# Tuning a nanobody against an antibiotic biosynthesis monooxygenase

The starting design is a 124-residue nanobody, modelled against an antibiotic biosynthesis monooxygenase from an Anaerolineae bacterium. All structures and binding effects here are computed, not measured in a laboratory.

Target: MIVIHVVVSIKPEYQAEFVSQEQKFMAAAQQMAGCRSFSLYKDVHQENTFAIYETWETSADFENYQQSDLFSQYRQSIGPMLMGEPTSNYYNAAPLTN

Starting design: QVQLQESGGGLVQAGGSLRLSCAASGRTISNYDMGWFRQAPGKEREFVAAVRAIGSRTYYADSVKGRFTISRDNAKNTVFLQMNSLKPEDTAVYYCAGRKPSWFYSIREKPDYWGKGTQVTVSS

Here is the predicted structure of the unmutated complex.
Amino acid sequence: MIVIHVVVSIKPEYQAEFVSQEQKFMAAAQQMAGCRSFSLYKDVHQENTFAIYETWETSADFENYQQSDLFSQYRQSIGPMLMGEPTSNYYNAAPLTN
Amino acid sequence: QVQLQESGGGLVQAGGSLRLSCAASGRTISNYDMGWFRQAPGKEREFVAAVRAIGSRTYYADSVKGRFTISRDNAKNTVFLQMNSLKPEDTAVYYCAGRKPSWFYSIREKPDYWGKGTQVTVSS
């Protein structure tokens, strides 16, 4: 199972729009093959900062998603909202209980 | 600090083959996306091929697909480009590149590290 942890900083003027766009995008991404979960969190200590958590069955499923038109459109939509490059962390993980 | 050094360039006739090597030092490349770019005289640098750190998936420019093969040997800290069925339009300086995997940017879009380049010349 692939776990993705992304930290994004969003320009103050785009906070609400980012949340709205992310909610629409998450609904579509969850329909893609191998998507196990997709969640958005806000950092309560940093006004501009969100975390995105994704889990995928395989690295191939995640890579297919990243090559999709869905992801390309998403990048175009949120790119102008970003305050710098997102921090990306990737894990190959197994649940302790199956 | 990652340092990248290409080798294996040279002169070859059309239809021939070359194998480029990229030796990395300073850090291991096992957690890096690695790739090859090229620049012909008077043209912009263009993407050739990449191999992901995660899942080892490979990607190719349309102009080289089926003729070129990228691979990595993490034990030797080295990336290779096998170039077959070479054409005169493949003549360029070939650059090795690397970056940490990013959720948002690919190595094609935003390489972090560059080699010094190696000349490949394909004669007709």
């Amino acid at each position: 199972m692939i776990v993705i942890h992304v930290v994004v900083s969003i320009k103050p003027e785009y906070q609400a729009e980012f949340v709205s766009q992310e909610q629409k995008f998450m609904a579509a991404a969850q329909q893609m093959a191998g998507c196990r979960s997709f969640s958005l969190y806000k950092d309560v200590h940093q006004e501009n900062t969100f975390a995105i958590y994704e889990t995928w069955e395989t690295s191939a499923d995640f890579e297919n998603y990243q090559q999709s038109d869905l992801f390309s459109q998403y990048r175009q939509s949120i790119g102008p909202m970003l305050m710098g490059e997102p921090t990306s962390n990737y894990y190959n993980a197994a649940p302790l209980t199956n | 600090q990652v340092q990248l050094q290409e080798s294996g360039g040279g002169l070859v006739q059309a239809g021939g083959s070359l194998r480029l090597s990229c030796a990395a030092s300073g850090r291991t490349i096992s957690n890096y996306d690695m790739g090859w770019f090229r620049q012909a005289p008077g043209k912009e640098r263009e993407f050739v091929a990449a191999v992901r750190a995660i899942g080892s998936r490979t990607y190719y420019a349309d102009s080289v697909k089926g003729r070129f093969t990228i691979s990595r040997d993490n034990a030797k800290n080295t990336v290779f480009l096998q170039m077959n069925s070479l054409k005169p339009e493949d003549t360029a300086v070939y650059y090795c590149a690397g970056r940490k995997p990013s959720w948002f940017y690919s190595i094609r879009e935003k390489p972090d590290y560059w080699g010094k380049g190696t000349q490949v010349t394909v004669s007709s």

Numbering runs sequentially along each chain, without an antibody scheme. The binder's CDR2 loop meets the target helix bearing E63, N64, Q66 and Q67. In CDR3, W103 sits among hydrophobic side chains from the target's strands and helices, with F104 alongside. Binder R99 and E109 form salt bridges with target E85 and R75, respectively.

Each variant mutates the binder and is compared with the reference, the best design so far.

## 1. I54S + Y59H

In CDR2, I54 rests against target Y90, and Y59 against target Q67. Is tighter or looser binding predicted after I54S + Y59H?

Looser. No reliable pose emerges. Both replacements are smaller and more polar, so lost packing is a possible cause.

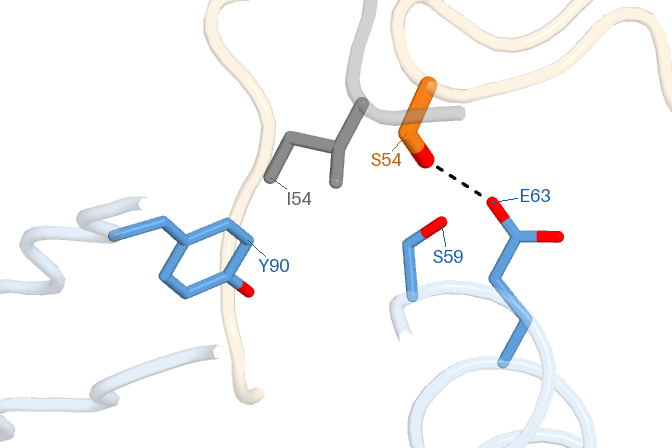
I54S near target S59, E63 and Y90, with the old side chain gray, the new one orange and target residues blue. Dashes in these pictures mark polar contacts in a single prediction; a bond that most other predictions lack is treated as absent in the text.

## 2. Y59W + F104N

Y59 touches target Q67, while F104 lies against target R75, I78, L82 and P86. Could Y59W + F104N give a tighter predicted hold?

No, a much looser one, with no dependable pose. Asparagine probably suits that largely hydrophobic patch poorly, though the bulkier tryptophan may also contribute.

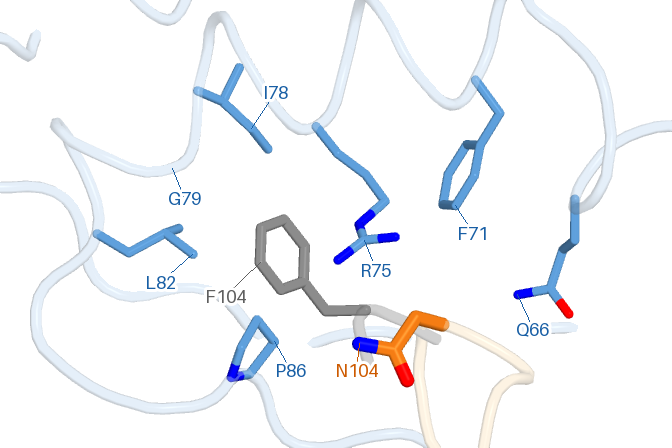
F104N laid onto the reference pose, near target R75, I78, L82 and P86.

## 3. R52K + Y59D

R52 hydrogen-bonds to target Q66, and Y59 leans on target Q67. Should R52K + Y59D count as a predicted downgrade?

No, essentially a lateral move, and the reference stays. K52 preserves the hydrogen bond, while D59 finds no lasting partner. The ring at 59 therefore seems dispensable here.

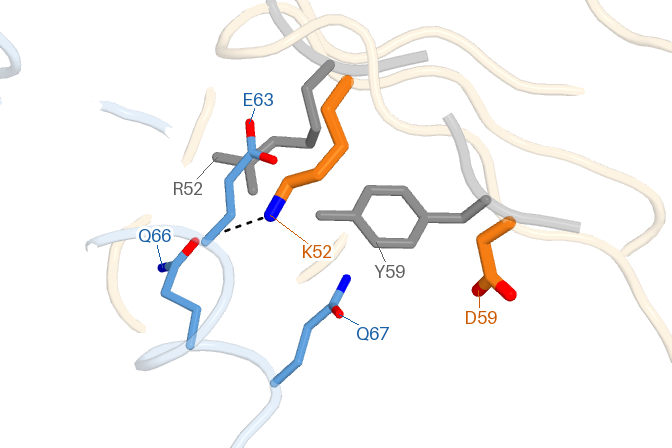
R52K + Y59D beside target E63, Q66 and Q67.

## 4. P101M + F104Y

In CDR3, P101 contacts target Y90. F104 covers target R75, I78, L82 and P86, its backbone hydrogen-bonded to R75. Does P101M + F104Y reduce predicted binding?

No, it increases it, and this variant becomes the reference. M101 still meets Y90. Y104 keeps the ring's contacts and adds a hydrogen bond to R75's backbone, a plausible benefit, although methionine may share the credit. The salt bridge to target E63 passes from binder R57 to R52.

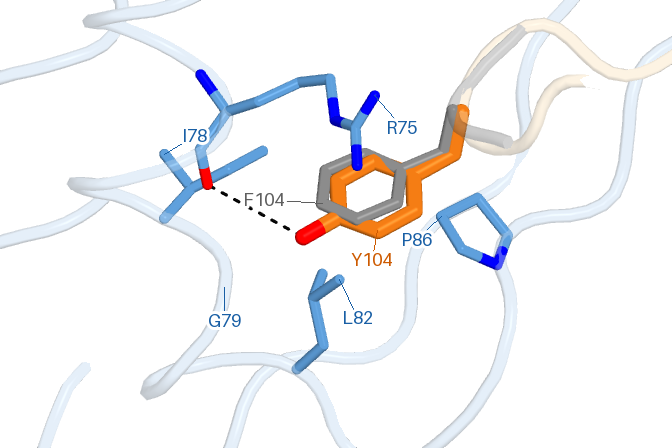
F104Y among target R75, I78, G79, L82 and P86.

## 5. M101V + Y104Q

M101 lies on target Y90, and Y104 spans target R75, I78, L82 and P86. Is M101V + Y104Q a predicted help, a hindrance, or neither?

A large hindrance. V101 reaches target S88 as well as Y90, but Q104 packs only against P86. Giving up the ring's broad coverage is the likelier cost.

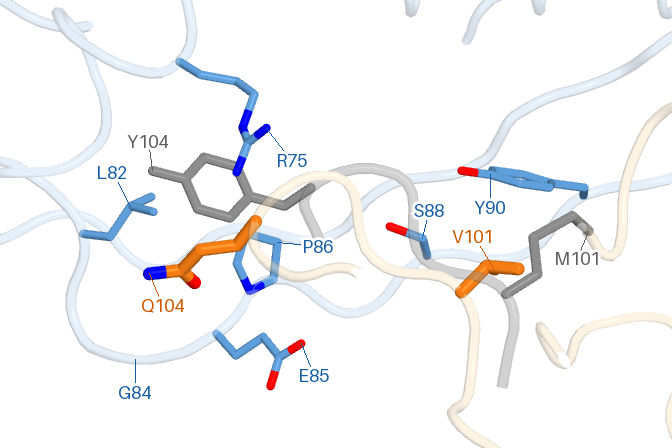
M101V + Y104Q near target R75, L82, P86, S88 and Y90.

## 6. W103R + Y105K

W103 nestles among target V6, I52, F71, Y74, I78 and P86 and hydrogen-bonds to target E54. Y105 touches target E85. Is W103R + Y105K predicted to improve on the reference?

No, it is a long step backward. R103 forms salt bridges with target E22 and E54 but loses I78 and P86, while K105 only grazes target R75. Charge pairing may not repay the cost of burying arginine.

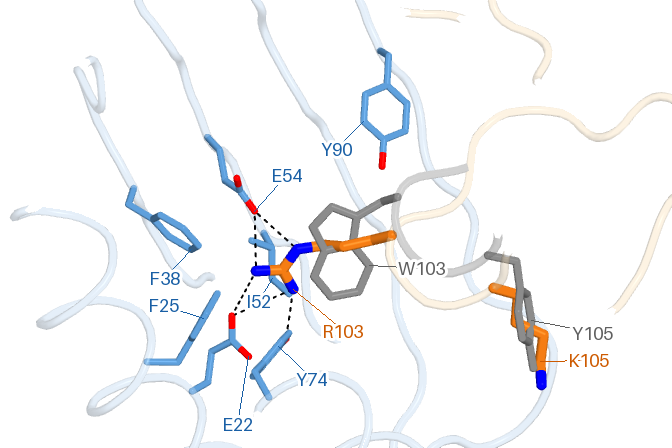
W103R + Y105K, with target E22, I52, E54, Y74 and Y90.

## 7. R57K + W103N

R57 lies against target E63 and hydrogen-bonds to target N64, while W103 fills its pocket. Does R57K + W103N tighten or loosen predicted binding?

It loosens it greatly, leaving the pose uncertain. Asparagine is probably too small and polar to stand in for tryptophan.

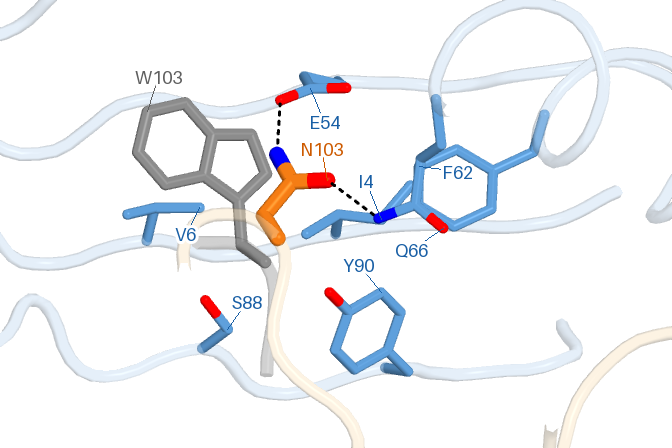
W103N near target I4, V6, E54, F62 and Y90.

## 8. G55N + Y104R

G55 in CDR2 brushes target S59, and Y104 covers the patch around target L82. Could G55N + Y104R strengthen the modelled hold?

No, it is far weaker, and no convincing pose appears. Arginine would bring positive charge beside target R75, and asparagine might crowd a spot where glycine fits.

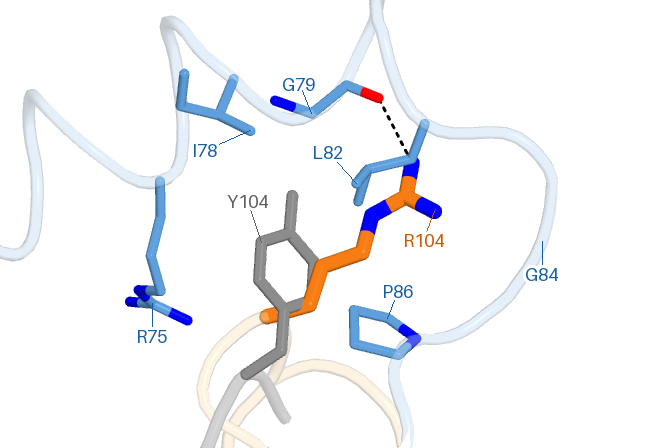
Y104R near target R75, I78, L82 and P86.

## 9. S106R + I107V

Neither S106 nor I107, both in CDR3, keeps regular contact with the target. Is S106R + I107V a predicted downgrade?

No, an upgrade, and both mutations carry forward. R106 lies along target Q66 and Q67 and hydrogen-bonds to S72 and the backbones of Q66 and S68. V107 merely skims Q67. Arginine's reach probably explains the gain, despite the like charge of target R75 nearby.

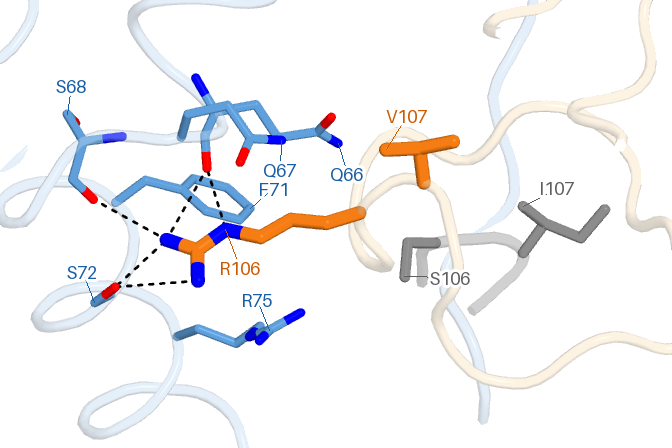
S106R + I107V beside target Q66, Q67, S68, S72 and R75.

## 10. M101L + E109W

M101 rests on target Y90, and E109 pairs with target R75. Does M101L + E109W reduce predicted binding?

Yes, sharply, and the pose becomes unreliable. Tryptophan cannot make the salt bridge, which may matter more than the conservative change to leucine.

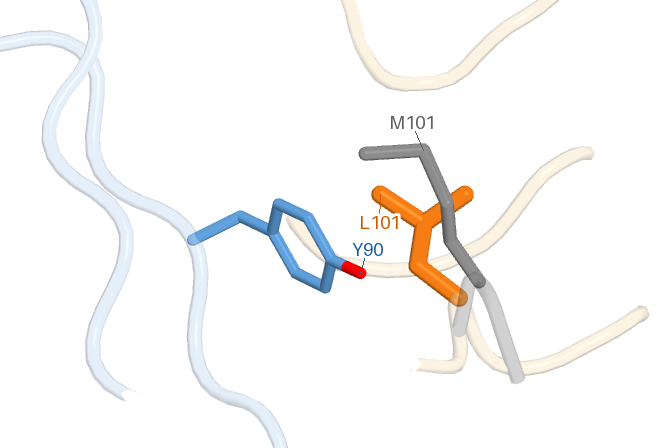
M101L beside target Y90.

## 11. G55L + Y105W

G55 just reaches target S59, while Y105 leans on target E85. Should G55L + Y105W be expected to help binding, hinder it, or neither?

Hinder it, severely. L55 gains packing on target S59 and A60, but W105 leaves E85 and only grazes target Q66, Q67 and R75. Either larger side chain may fit awkwardly.

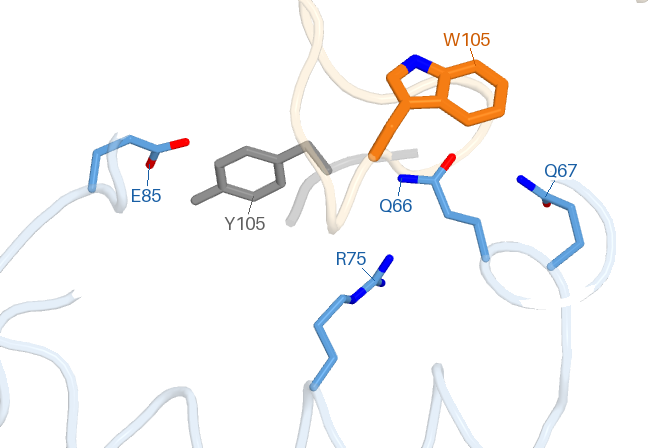
Y105W with target Q66, Q67, R75 and E85.

## 12. Y104D + R106E

Y104 now contacts target R75, L82 and P86, and R106 grips the stretch from target Q66 to S72. Is Y104D + R106E a predicted improvement?

No, a major setback, without a trustworthy pose. Acids might seem suited to nearby R75, but they probably sacrifice the ring's packing and arginine's hydrogen bonds.

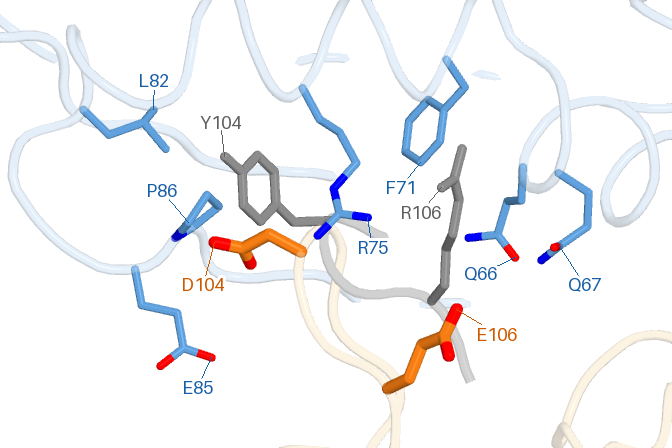
Y104D + R106E near target Q66, Q67, R75, L82 and P86.

## 13. R57K + V107I

R57 again forms a salt bridge with target E63 and hydrogen-bonds to target N64. V107 skims target Q67. Is predicted binding tighter or looser after R57K + V107I?

Looser. K57 only brushes E63, N64 and Q67, and I107 has no stable contact. Lysine keeps the charge but apparently cannot reproduce arginine's bonding geometry.

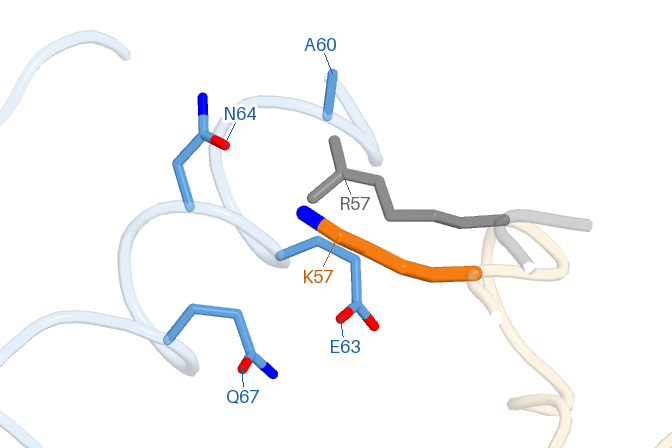
R57K near target A60, E63, N64 and Q67.

## 14. N31E + D112E

N31 in CDR1 and D112 in CDR3 both lack steady target contacts. Could N31E + D112E give a tighter predicted hold?

Yes, and this variant becomes the reference. E31 remains unengaged, and E112 sits near the similarly charged target E85. The contacts do not explain the gain.

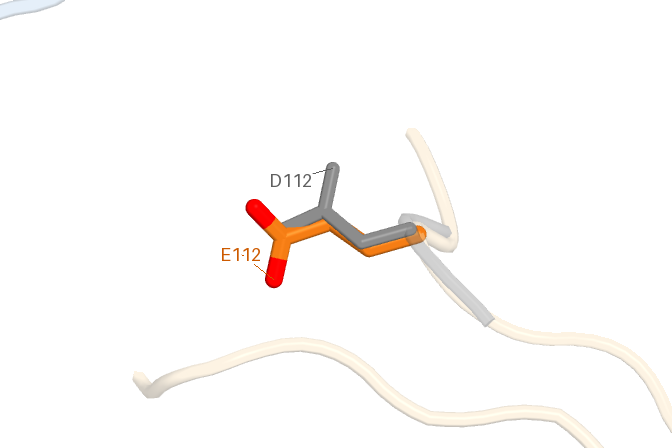
D112E, with no target residue close enough to be drawn.

## 15. Y59Q + R99Y

Y59 now hydrogen-bonds to target E63, and R99 pairs with target E85. Does Y59Q + R99Y count as a predicted downgrade?

Yes, a steep one. Q59 loses contact, and Y99 offers E85 only a neutral hydrogen bond. Since Y59D was tolerated in an earlier background, the lost salt bridge is the stronger suspect.

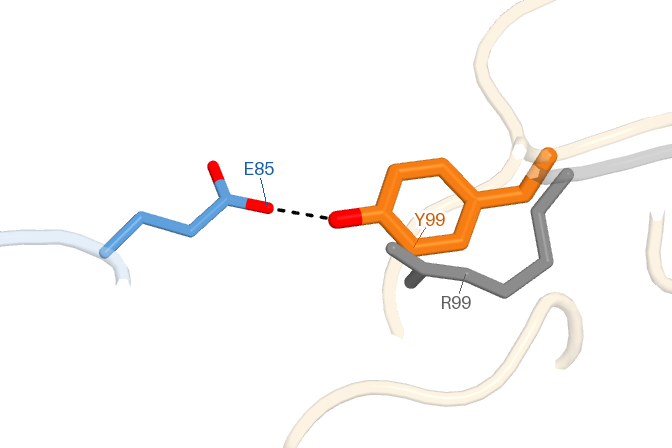
R99Y beside target E85.

## 16. G55A + Y104N

G55 lies at the edge of target S59, and Y104 rests on target R75, L82 and P86. Does G55A + Y104N reduce predicted binding?

Yes, drastically, with no settled pose. This fits a need for a ring at 104, though even alanine might disturb the loop at 55.

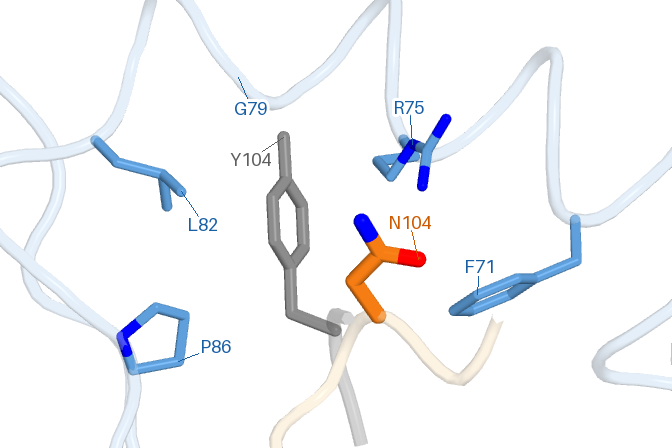
Y104N near target F71, R75, L82 and P86.

## 17. R99G + R106S

R99 bridges to target E85, while R106 hydrogen-bonds to target Q66, S68 and S72. Is R99G + R106S a predicted help, a hindrance, or neither?

A major hindrance. Neither replacement maintains contact with the target, probably because both lack arginine's length and charge.

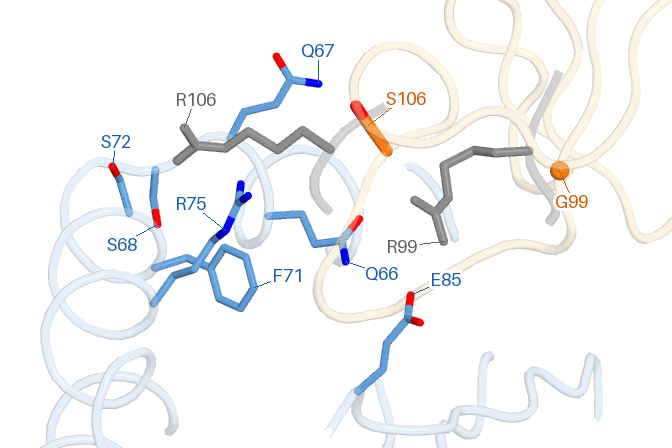
R99G + R106S with target Q66, S68, S72, R75 and E85.

## 18. R52T + W103T

R52 bonds to target E63 and Q66. W103 now packs among target V6, I52, F62, Y74 and P86. Is R52T + W103T predicted to improve on the reference?

No, it falls far behind. T52 hardly reaches E63. T103 keeps backbone bonds to target S88 and Y90 but packs only against V6 and Y90, suggesting an underfilled pocket.

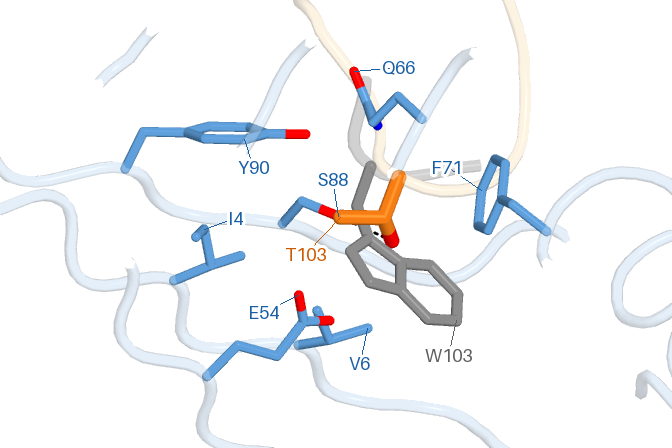
W103T near target V6, E54, S88 and Y90.

## 19. W103F + Y105R

W103 hydrogen-bonds to target E54 and, through backbone bonds, to Q66, S88 and Y90. Y105 lies against target E85. Is tighter or looser binding expected after W103F + Y105R?

Much looser. F103 retains only target F62 and Q66. R105 gains a salt bridge with E85 but approaches the positive target R75. An aromatic ring alone may be insufficient at 103, since phenylalanine lacks tryptophan's size and hydrogen-bond donor.

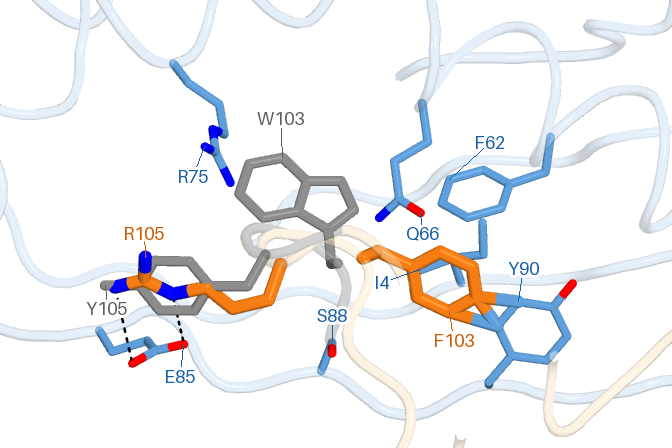
W103F + Y105R with target F62, Q66, R75, E85 and Y90.

## What the predictions favor

The best design is variant 14, carrying N31E + P101M + F104Y + S106R + I107V + D112E. Its predicted binding is far better than the starting design's, and its interface is modelled with confidence.

Final design: QVQLQESGGGLVQAGGSLRLSCAASGRTISEYDMGWFRQAPGKEREFVAAVRAIGSRTYYADSVKGRFTISRDNAKNTVFLQMNSLKPEDTAVYYCAGRKMSWYYRVREKPEYWGKGTQVTVSS

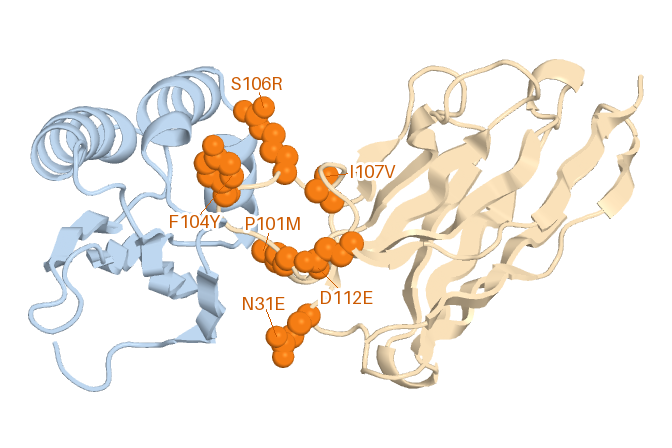
The final complex, with the target pale blue, the binder pale orange and side chains changed from the start as orange spheres.

Mutations always came in pairs, so preferences at single positions are inferences. The predictions favor tryptophan at binder position 103, filling the hydrophobic pocket and bonding to target E54, and an aromatic ring at 104, covering target R75, L82 and P86. Methionine at 101 and isoleucine at 54 pack against target Y90, and tyrosine at 105 against target E85.

Around that core, they favor long charged side chains: binder R52 and R57 at target E63, R99 at target E85, R106 along target Q66 to S72, and E109 at target R75. Position 59 looks more forgiving, and the benefit of binder E31 with E112 remains unexplained.

The predictions argue against replacing W103, putting a nonaromatic polar residue at 104, enlarging G55, or trading established packing for a new salt bridge.